Engineer: The target is a DUF4313 domain-containing protein from Blautia sp. AF17-9LB.

Target sequence: MKYKTEEVQYIKVEVKNMRTDKKYMMIVTEEDDRYDAEDGYDCDFYADHPWEGNLIDIVYGNNIDELRGNGENEGMFYMLYLAENGERIGYGCIDFDAIEETISISELEKCKDMNTTWTKDDIINALVEGDIEPTNVNIAKVITADFVQNFNDRVIELGNEMISWQVSDVFKKKGE

Starting minibinder: MVDLFDLPKGGRLILGKSGDYHLIYRRNPETDEAEFVKYDPSTDTETILSEEEGIELFEKFLEERHAEATLQ

This is the structural model for those sequences.
């Protein structure tokens, strides 16, 4: 659930050590020795309830490498937040592969679908660029049913090709 | 006050321990409001702090941890 109306209060509260321009905030906790493991307060409990433990660190980062740092917090527990609105997006035992997946899902949810709408105005602009008066008669000569279908088919083909180019560009140097 | 850590209901996070007390941030189990608590383990007593007092103590703990880390 997104809390757009609350995004500034969590980060802009005047707690100087919790202010950040980073995307993520990770609260690191450890087991509390006040509780007995024999009574169920063991490592698994604090992985499922890191908020019951002792806060030992606050780590800010834009990506997994910044959150990991030098790895000092391995073996501890965490709560991970979006800094922009204070939403907790993950918690558990620190496992940076799992944390990276959580971050990736959060970033993908922020991405809008790739979409573009072509409208009558695009036809008008093309007519004007070609020195043709953009009357309704001339627009109708361009936007035929056959043209619209061919246009849509070609846009799909180009879109898929562009996605393939992007995938190739991203992964073509993996042998390094 | 606004819940600084988005704690689940009944959550109770220990923000710091001093020789005389523990600073706790929790969701009050009856009112479901976030509050700072000063817990004295020697007498087993809890004192609910104002937001201003709680933040001040929390910032002191964070500054102490930061200072200790830089001495490494």
């Amino acid at each position: 659930m997104k809390y757009k109306t609350e995004e500034v209060q969590y980060i802009k509260v005047e707690v100087k050590n919790m202010r950040t321009d980073k995307k993520y905030m990770m609260i690191v906790t450890e087991e509390d020795d006040r509780y007995d493991a024999e009574d169920g307060y063991d490592c698994d409990f604090y992985a499922d309830h890191p908020w019951e433990g002792n806060l030992i660190d606050i780590v800010y980062g834009n990506n997994i490498d910044e959150l990991r740092g030098n790895g000092e917090n391995e073996g501890m527990f965490y709560m991970l937040y979006l800094a922009e609105n204070g939403e907790r997006i993950g918690y558990g035992c620190i496992d940076f592969d799992a944390i990276e997946e959580t971050i990736s899902i959060s970033e993908l949810e922020k991405c809008k679908d790739m979409n573009t709408t072509w409208t009558k105005d695009d036809i008008i602009n093309a007519l004007v660029e070609g020195d043709i008066e953009p009357t309704n008669v001339n627009i109708a000569k361009v936007i035929t049913a056959d043209f619209v279908q061919n246009f849509n088919d070609r846009v799909i083909e180009l879109g898929n090709e562009m996605i393939s180019w992007q995938v190739s560009d991203v992964f073509k140097k993996k042998g390094e | 006050m606004v819940d600084l850590f988005d704690l689940p209901k009944g959550g109770r996070l220990i923000l710091g321990k001093s020789g005389d007390y523990h600073l706790i941030y929790r969701r009050n189990p009856e009112t479901d409001e976030a509050e700072f608590v000063k817990y004295d383990p020697s007498t087993d007593t809890e004192t609910i702090l104002s937001e201003e007092e709680g933040i001040e103590l929390f910032e002191k703990f964070l500054e102490e941890r930061h200072a200790e880390a830089t001495l490494q």

Analyst: Every structure here is modelled and every binding effect is predicted, not measured.

Engineer: The first round changes binder isoleucine 14 to leucine and arginine 65 to methionine. Ile14 rests against target Asp32 and Asn54 and pairs backbones with Gly53 and Leu55, while Arg65 hydrogen-bonds to that leucine's backbone. What happens to affinity?

Analyst: Predicted affinity falls, so the starting design remains the parent sequence. Leu14 keeps the backbone pairing but loses target Asp32, as does binder Lys17, and binder Phe5 loses target Leu55. Met65 trades the hydrogen bond for packing against target Leu55 and Asp57. The lost contacts may explain the drop, though neither swap is isolated.

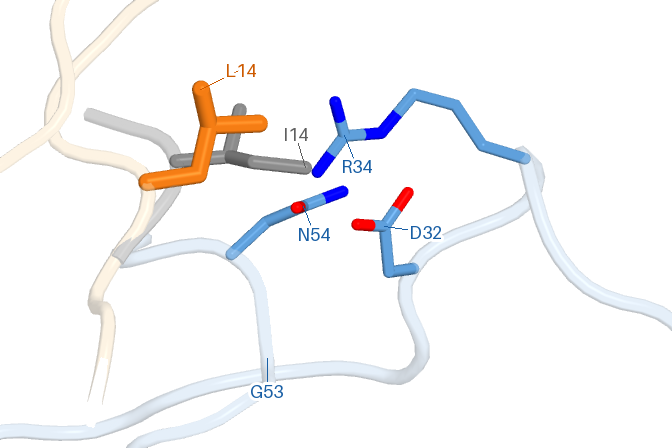
Isoleucine 14 to leucine, with the old side chain gray, the new one orange, and target Asp32, Gly53 and Asn54 blue. Here and below, any dashes link polar atoms that lie close in one sampled model; the text follows the consensus of the predictions, so the two can differ.

Engineer: Is binding preserved, improved or reduced after changing aspartate 6 to glutamate and isoleucine 14 to tyrosine? Asp6, in a binder loop, hydrogen-bonds through its backbone to target Arg88, and Ile14 lies on the first strand against target Asn54.

Analyst: Greatly reduced, by prediction, with no reliable placement of the binder. Tyrosine may be too bulky where the backbones pair.

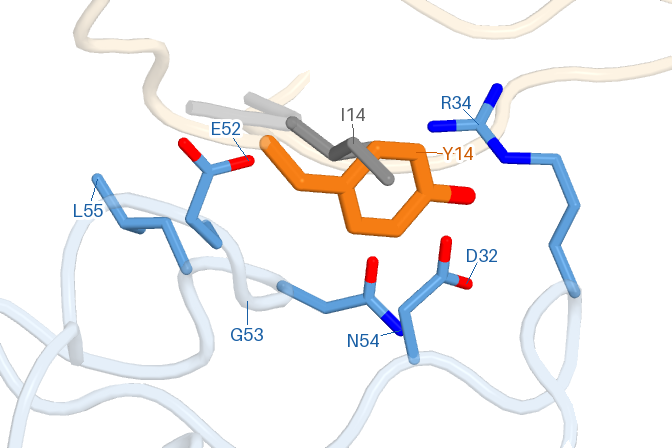
Isoleucine 14 to tyrosine, overlaid on the parent pose near target Asp32, Asn54 and Leu55.

Engineer: Binder Arg12 sits near the like charge of target Arg34, and Leu62, on the first helix, touches target Asn17 and Ile58. What is the net effect of arginine 12 to tyrosine with leucine 62 to phenylalanine?

Analyst: A large predicted loss in binding, and the docking becomes uncertain. Any relief of repulsion may be outweighed by the difficulty of fitting the rings.

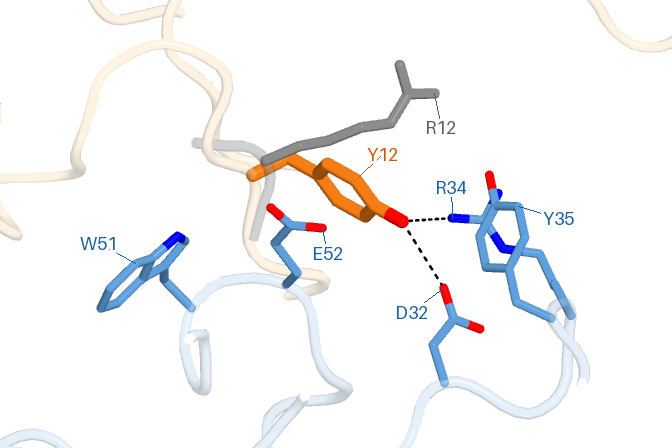
Arginine 12 to tyrosine, beside target Arg34, Trp51 and Glu52.

Engineer: Does leucine 13 to tryptophan with glutamate 59 to tyrosine compromise recognition? Binder Leu13 nestles among target Trp51, Leu55 and Met79, while Glu59 touches target Val15 and hydrogen-bonds to the Lys16 backbone.

Analyst: Yes, predicted recognition suffers badly, and no dependable complex emerges. Tryptophan could overfill the hydrophobic patch, and tyrosine may not reproduce glutamate's hydrogen bond.

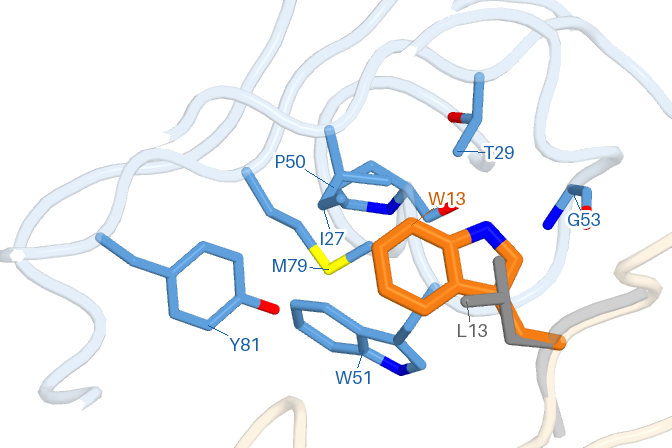
Leucine 13 to tryptophan, overlaid on the parent pose near target Trp51, Met79 and Tyr81.

Engineer: Binder Pro8 lies against target Trp51, and Arg65 reaches the backbone of target Leu55. What happens to affinity with proline 8 to methionine and arginine 65 to phenylalanine?

Analyst: It is predicted to fall steeply, leaving the binder's position unresolved. Proline restricts the backbone, so replacing it may loosen the loop, although phenylalanine could also contribute.

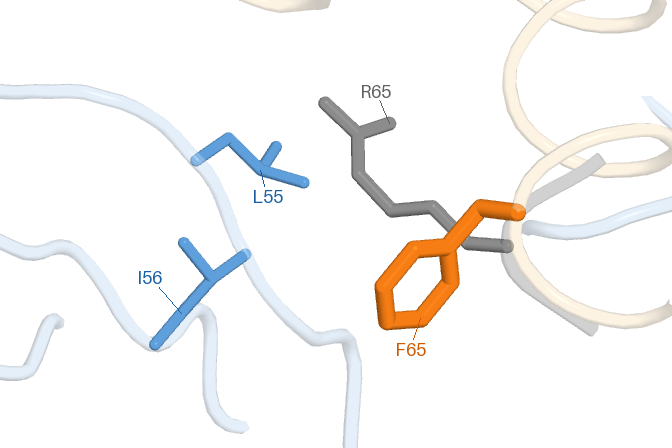
Arginine 65 to phenylalanine, overlaid on the parent pose beside target Leu55 and Ile56.

Engineer: Binder Leu4 contacts target Tyr10 and Val13, and Phe58 covers target Val15, Met18 and Leu55. How does binding fare following leucine 4 to alanine and phenylalanine 58 to asparagine?

Analyst: Modelled binding is sharply reduced, without a trustworthy arrangement to inspect. Both swaps remove nonpolar bulk, which probably leaves hydrophobic target surface uncovered.

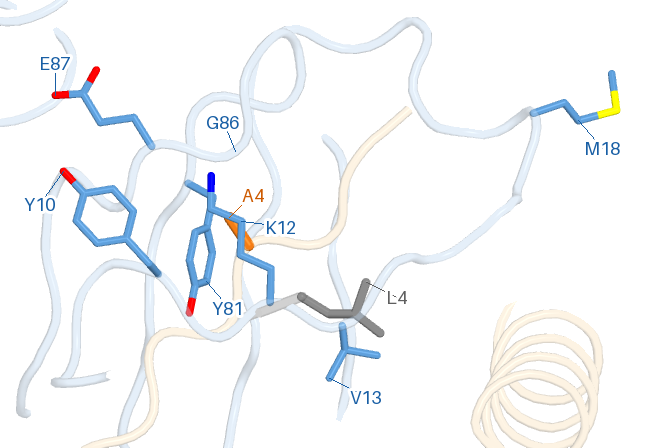
Leucine 4 to alanine, near target Tyr10, Val13 and Met18.

Engineer: What is the net effect of leucine 13 to asparagine and isoleucine 14 to valine? These binder neighbours pair backbones with target Trp51, Gly53 and Leu55.

Analyst: A heavy loss in computed binding, with no settled pose. Asparagine brings a polar amide to a greasy patch and valine has less reach, so side-chain packing may be needed to support that pairing.

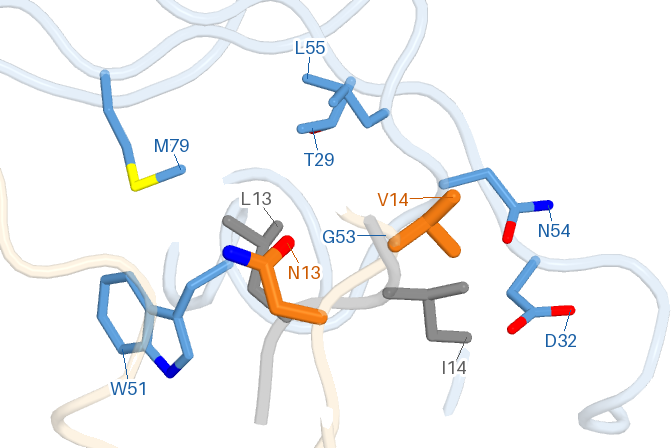
Leucine 13 to asparagine and isoleucine 14 to valine, with target Trp51, Asn54, Leu55 and Met79.

Engineer: Binder Leu7 only grazes target Trp51 and Arg88, while Pro8 leans on that tryptophan. Does leucine 7 to proline with proline 8 to lysine compromise recognition?

Analyst: Yes, severely in the prediction, and the new contacts cannot be read reliably. Shifting the proline by one position may reshape the loop.

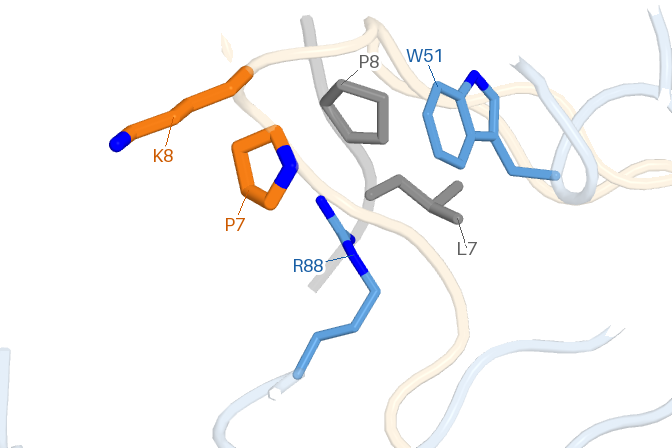
Leucine 7 to proline and proline 8 to lysine, overlaid on the parent pose by target Trp51 and Arg88.

Engineer: What happens to affinity with arginine 12 to glutamate and lysine 17 to phenylalanine? Binder Arg12 is close to target Arg34, and Lys17 forms salt bridges with target Asp32 and Asp33.

Analyst: Expected affinity drops sharply, and the fit is undetermined. Glutamate could complement the target's arginine, but phenylalanine cannot form salt bridges, which may matter more.

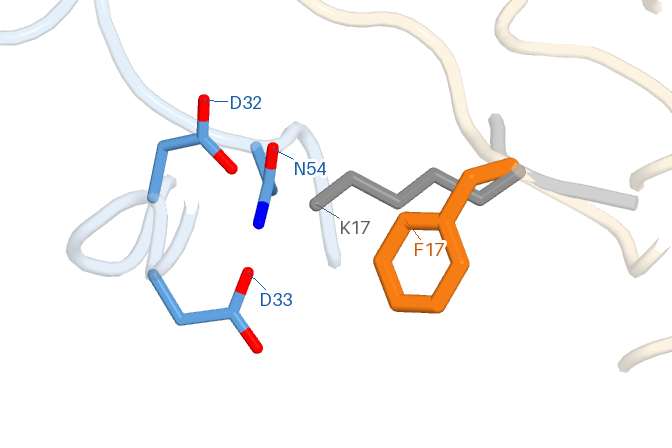
Lysine 17 to phenylalanine, overlaid on the parent pose near target Asp32, Asp33 and Asn54.

Engineer: Is binding preserved, improved or reduced by proline 8 to alanine and glutamate 59 to alanine? The proline meets target Trp51, and the glutamate meets target Val15 and Lys16.

Analyst: Much reduced in the model, which finds no convincing docking. Alanine offers neither proline's rigidity nor glutamate's hydrogen-bonding group, and either absence could be responsible.

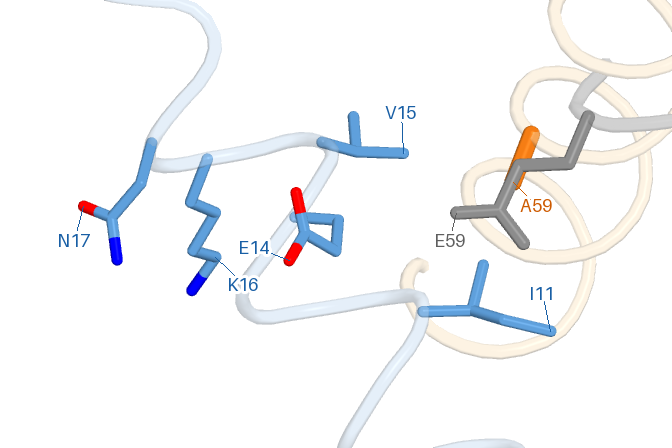
Glutamate 59 to alanine, beside target Val15, Lys16 and Asn17.

Engineer: At those same contacts, what is the net effect of proline 8 to tyrosine and glutamate 59 to leucine?

Analyst: A large predicted loss, again without a credible pose. Larger replacements fare poorly too, suggesting that loop shape or the hydrogen bond matters more than bulk.

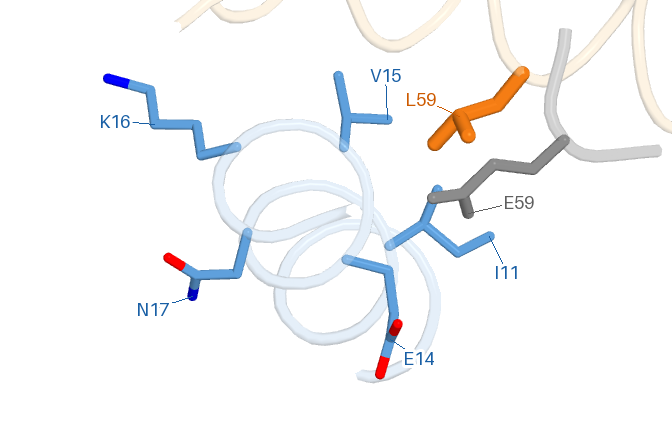
Glutamate 59 to leucine, near target Glu14, Val15 and Lys16.

Engineer: Does proline 8 to methionine with glycine 11 to alanine compromise recognition? Binder Pro8 rests on target Trp51, while Gly11, on the first strand, just brushes target Trp51 and Glu52.

Analyst: Yes, predicted recognition is far weaker and the placement doubtful. Every replacement of Pro8 so far accompanies a large loss, but always with a second swap, so its importance remains an inference.

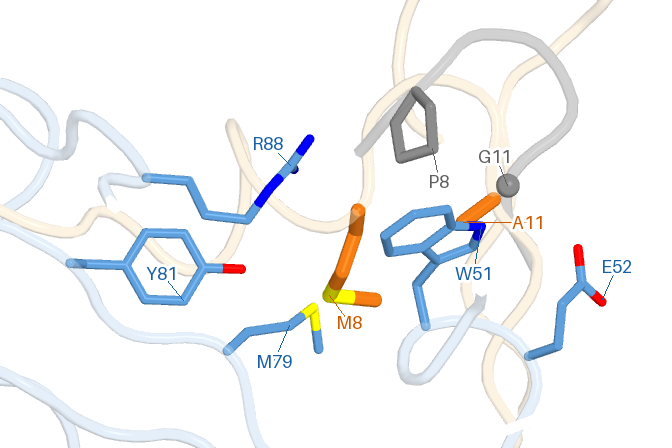
Proline 8 to methionine and glycine 11 to alanine, overlaid on the parent pose near target Trp51, Glu52 and Arg88.

Engineer: The parent sequence is still the starting design. Its His22, on the second strand, scarcely reaches target Arg34, and Arg65 bonds to the backbone of target Leu55. What happens to affinity with histidine 22 to lysine and arginine 65 to leucine?

Analyst: Predicted affinity rises, and both swaps enter the parent sequence. Lys22 forms salt bridges with target Asp32 and Asp33, and Leu65 lies against target Ile56 and Asp57. Binder Phe5 exchanges target Leu55 for Met25 and Tyr81, and binder Asp6 gains a backbone hydrogen bond to that tyrosine.

Extra positive charge by the acidic pair plausibly helps. Leucine's share is unclear, since methionine and phenylalanine at position 65 appear in poorer designs with different partner swaps.

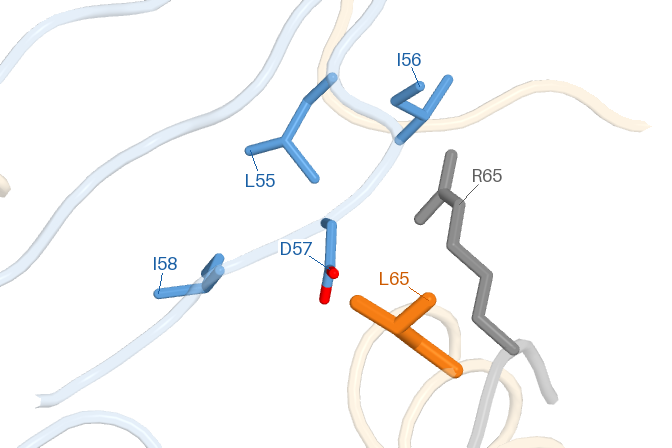
Arginine 65 to leucine, beside target Leu55, Ile56 and Asp57.

Engineer: Binder Asp6 now touches target Tyr10 and Tyr81 and forms a salt bridge with Arg88, while Glu59 holds target Val15 and Lys16. How does binding fare following aspartate 6 to leucine and glutamate 59 to serine?

Analyst: Computed binding is greatly reduced, and the binder shifts. Leu6 contacts target Val8, Tyr10, Tyr81 and Gly86 but loses Arg88. Ser59 gives up the hydrogen bond and only skims target Val13. The added nonpolar contact apparently cannot replace those polar links.

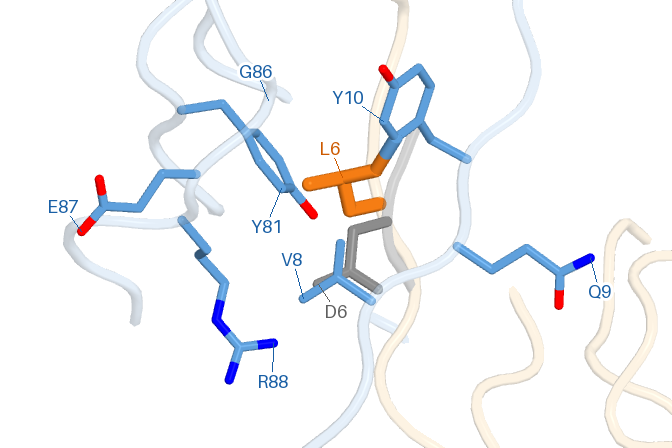
Aspartate 6 to leucine, among target Val8, Tyr10, Tyr81 and Arg88.

Engineer: What is the net effect of aspartate 6 to asparagine and leucine 15 to serine? Binder Asp6 pairs with target Arg88, and Leu15, on the first strand, has only glancing contact with target Leu55.

Analyst: A large loss in predicted binding, with no clear bound arrangement. Asparagine keeps roughly the shape without the charge, which points toward the salt bridge, although serine might also unsettle the strand.

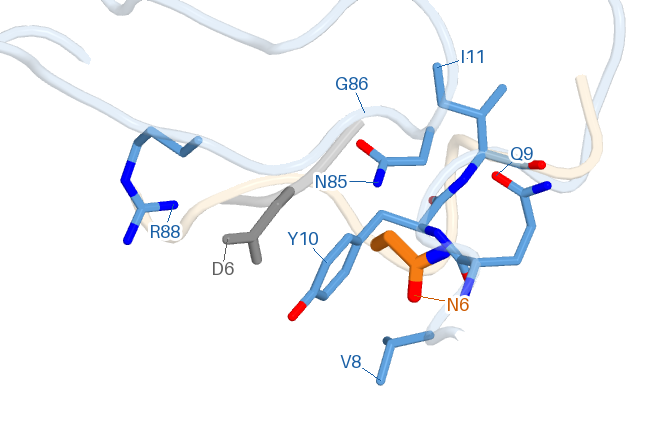
Aspartate 6 to asparagine, overlaid on the parent pose near target Tyr10, Gly86 and Arg88.

Engineer: Does valine 2 to alanine with aspartate 3 to phenylalanine compromise recognition? In the binder's opening loop, Val2 lightly brushes target Val13, and Asp3 skirts target Tyr10 through Val13.

Analyst: No, predicted recognition improves, and both swaps join the parent sequence. Ala2 meets target Ile11, Phe3 lies against target Tyr10, and binder Leu4 regains its packing with target Val13. A loosely engaged end seems to become a useful hydrophobic contact, though the credit cannot be divided between the swaps.

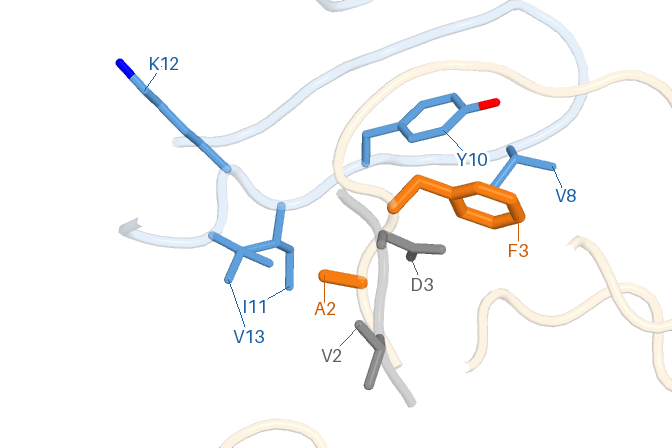
Valine 2 to alanine and aspartate 3 to phenylalanine, beside target Tyr10, Ile11 and Val13.

Engineer: Which design is best overall?

Analyst: The one carrying Ala2, Phe3, Lys22 and Leu65. It is predicted to bind far better than the start, with a confidently modelled interface.

Final sequence: MAFLFDLPKGGRLILGKSGDYKLIYRRNPETDEAEFVKYDPSTDTETILSEEEGIELFEKFLEELHAEATLQ

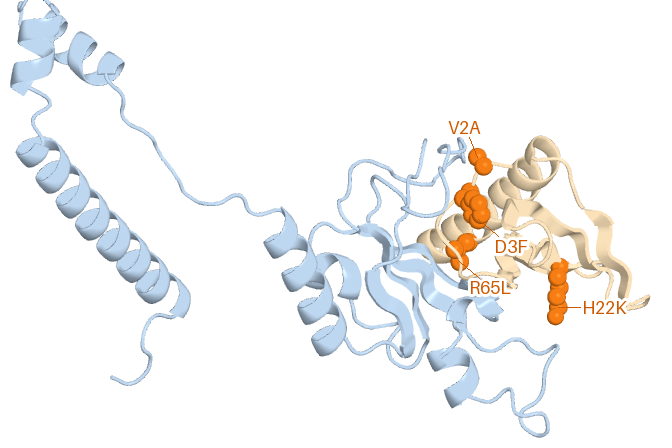
The final complex, with the target pale blue, the binder pale orange, and side chains that differ from the start as orange spheres.

Engineer: What does this target want from a binder?

Analyst: The predictions favor a nonpolar start to the binder's loop, with Ala2, Phe3 and Leu4 along target Ile11, Tyr10 and Val13, and Phe5 against target Met18, Met25, Ile27 and Tyr81. They also favor keeping binder Asp6 opposite target Arg88 and Pro8 against target Trp51.

On the binder's strands, they favor aliphatic Leu13 and Ile14 where the backbones pair, and lysines at 17 and 22 facing the target's Asp32 and Asp33 patch. On its helix, aromatic Phe58 covers target Met18 and Leu55, Glu59 hydrogen-bonds to the backbone of target Lys16, and Leu65 rests on target Asp57.

They argue against large rings at binder positions 13 and 14, polar replacements at 13 and 58, removing the charge at 6, 17 or 59, and replacing Pro8. Because every swap comes paired with another, these preferences for single positions remain inferences.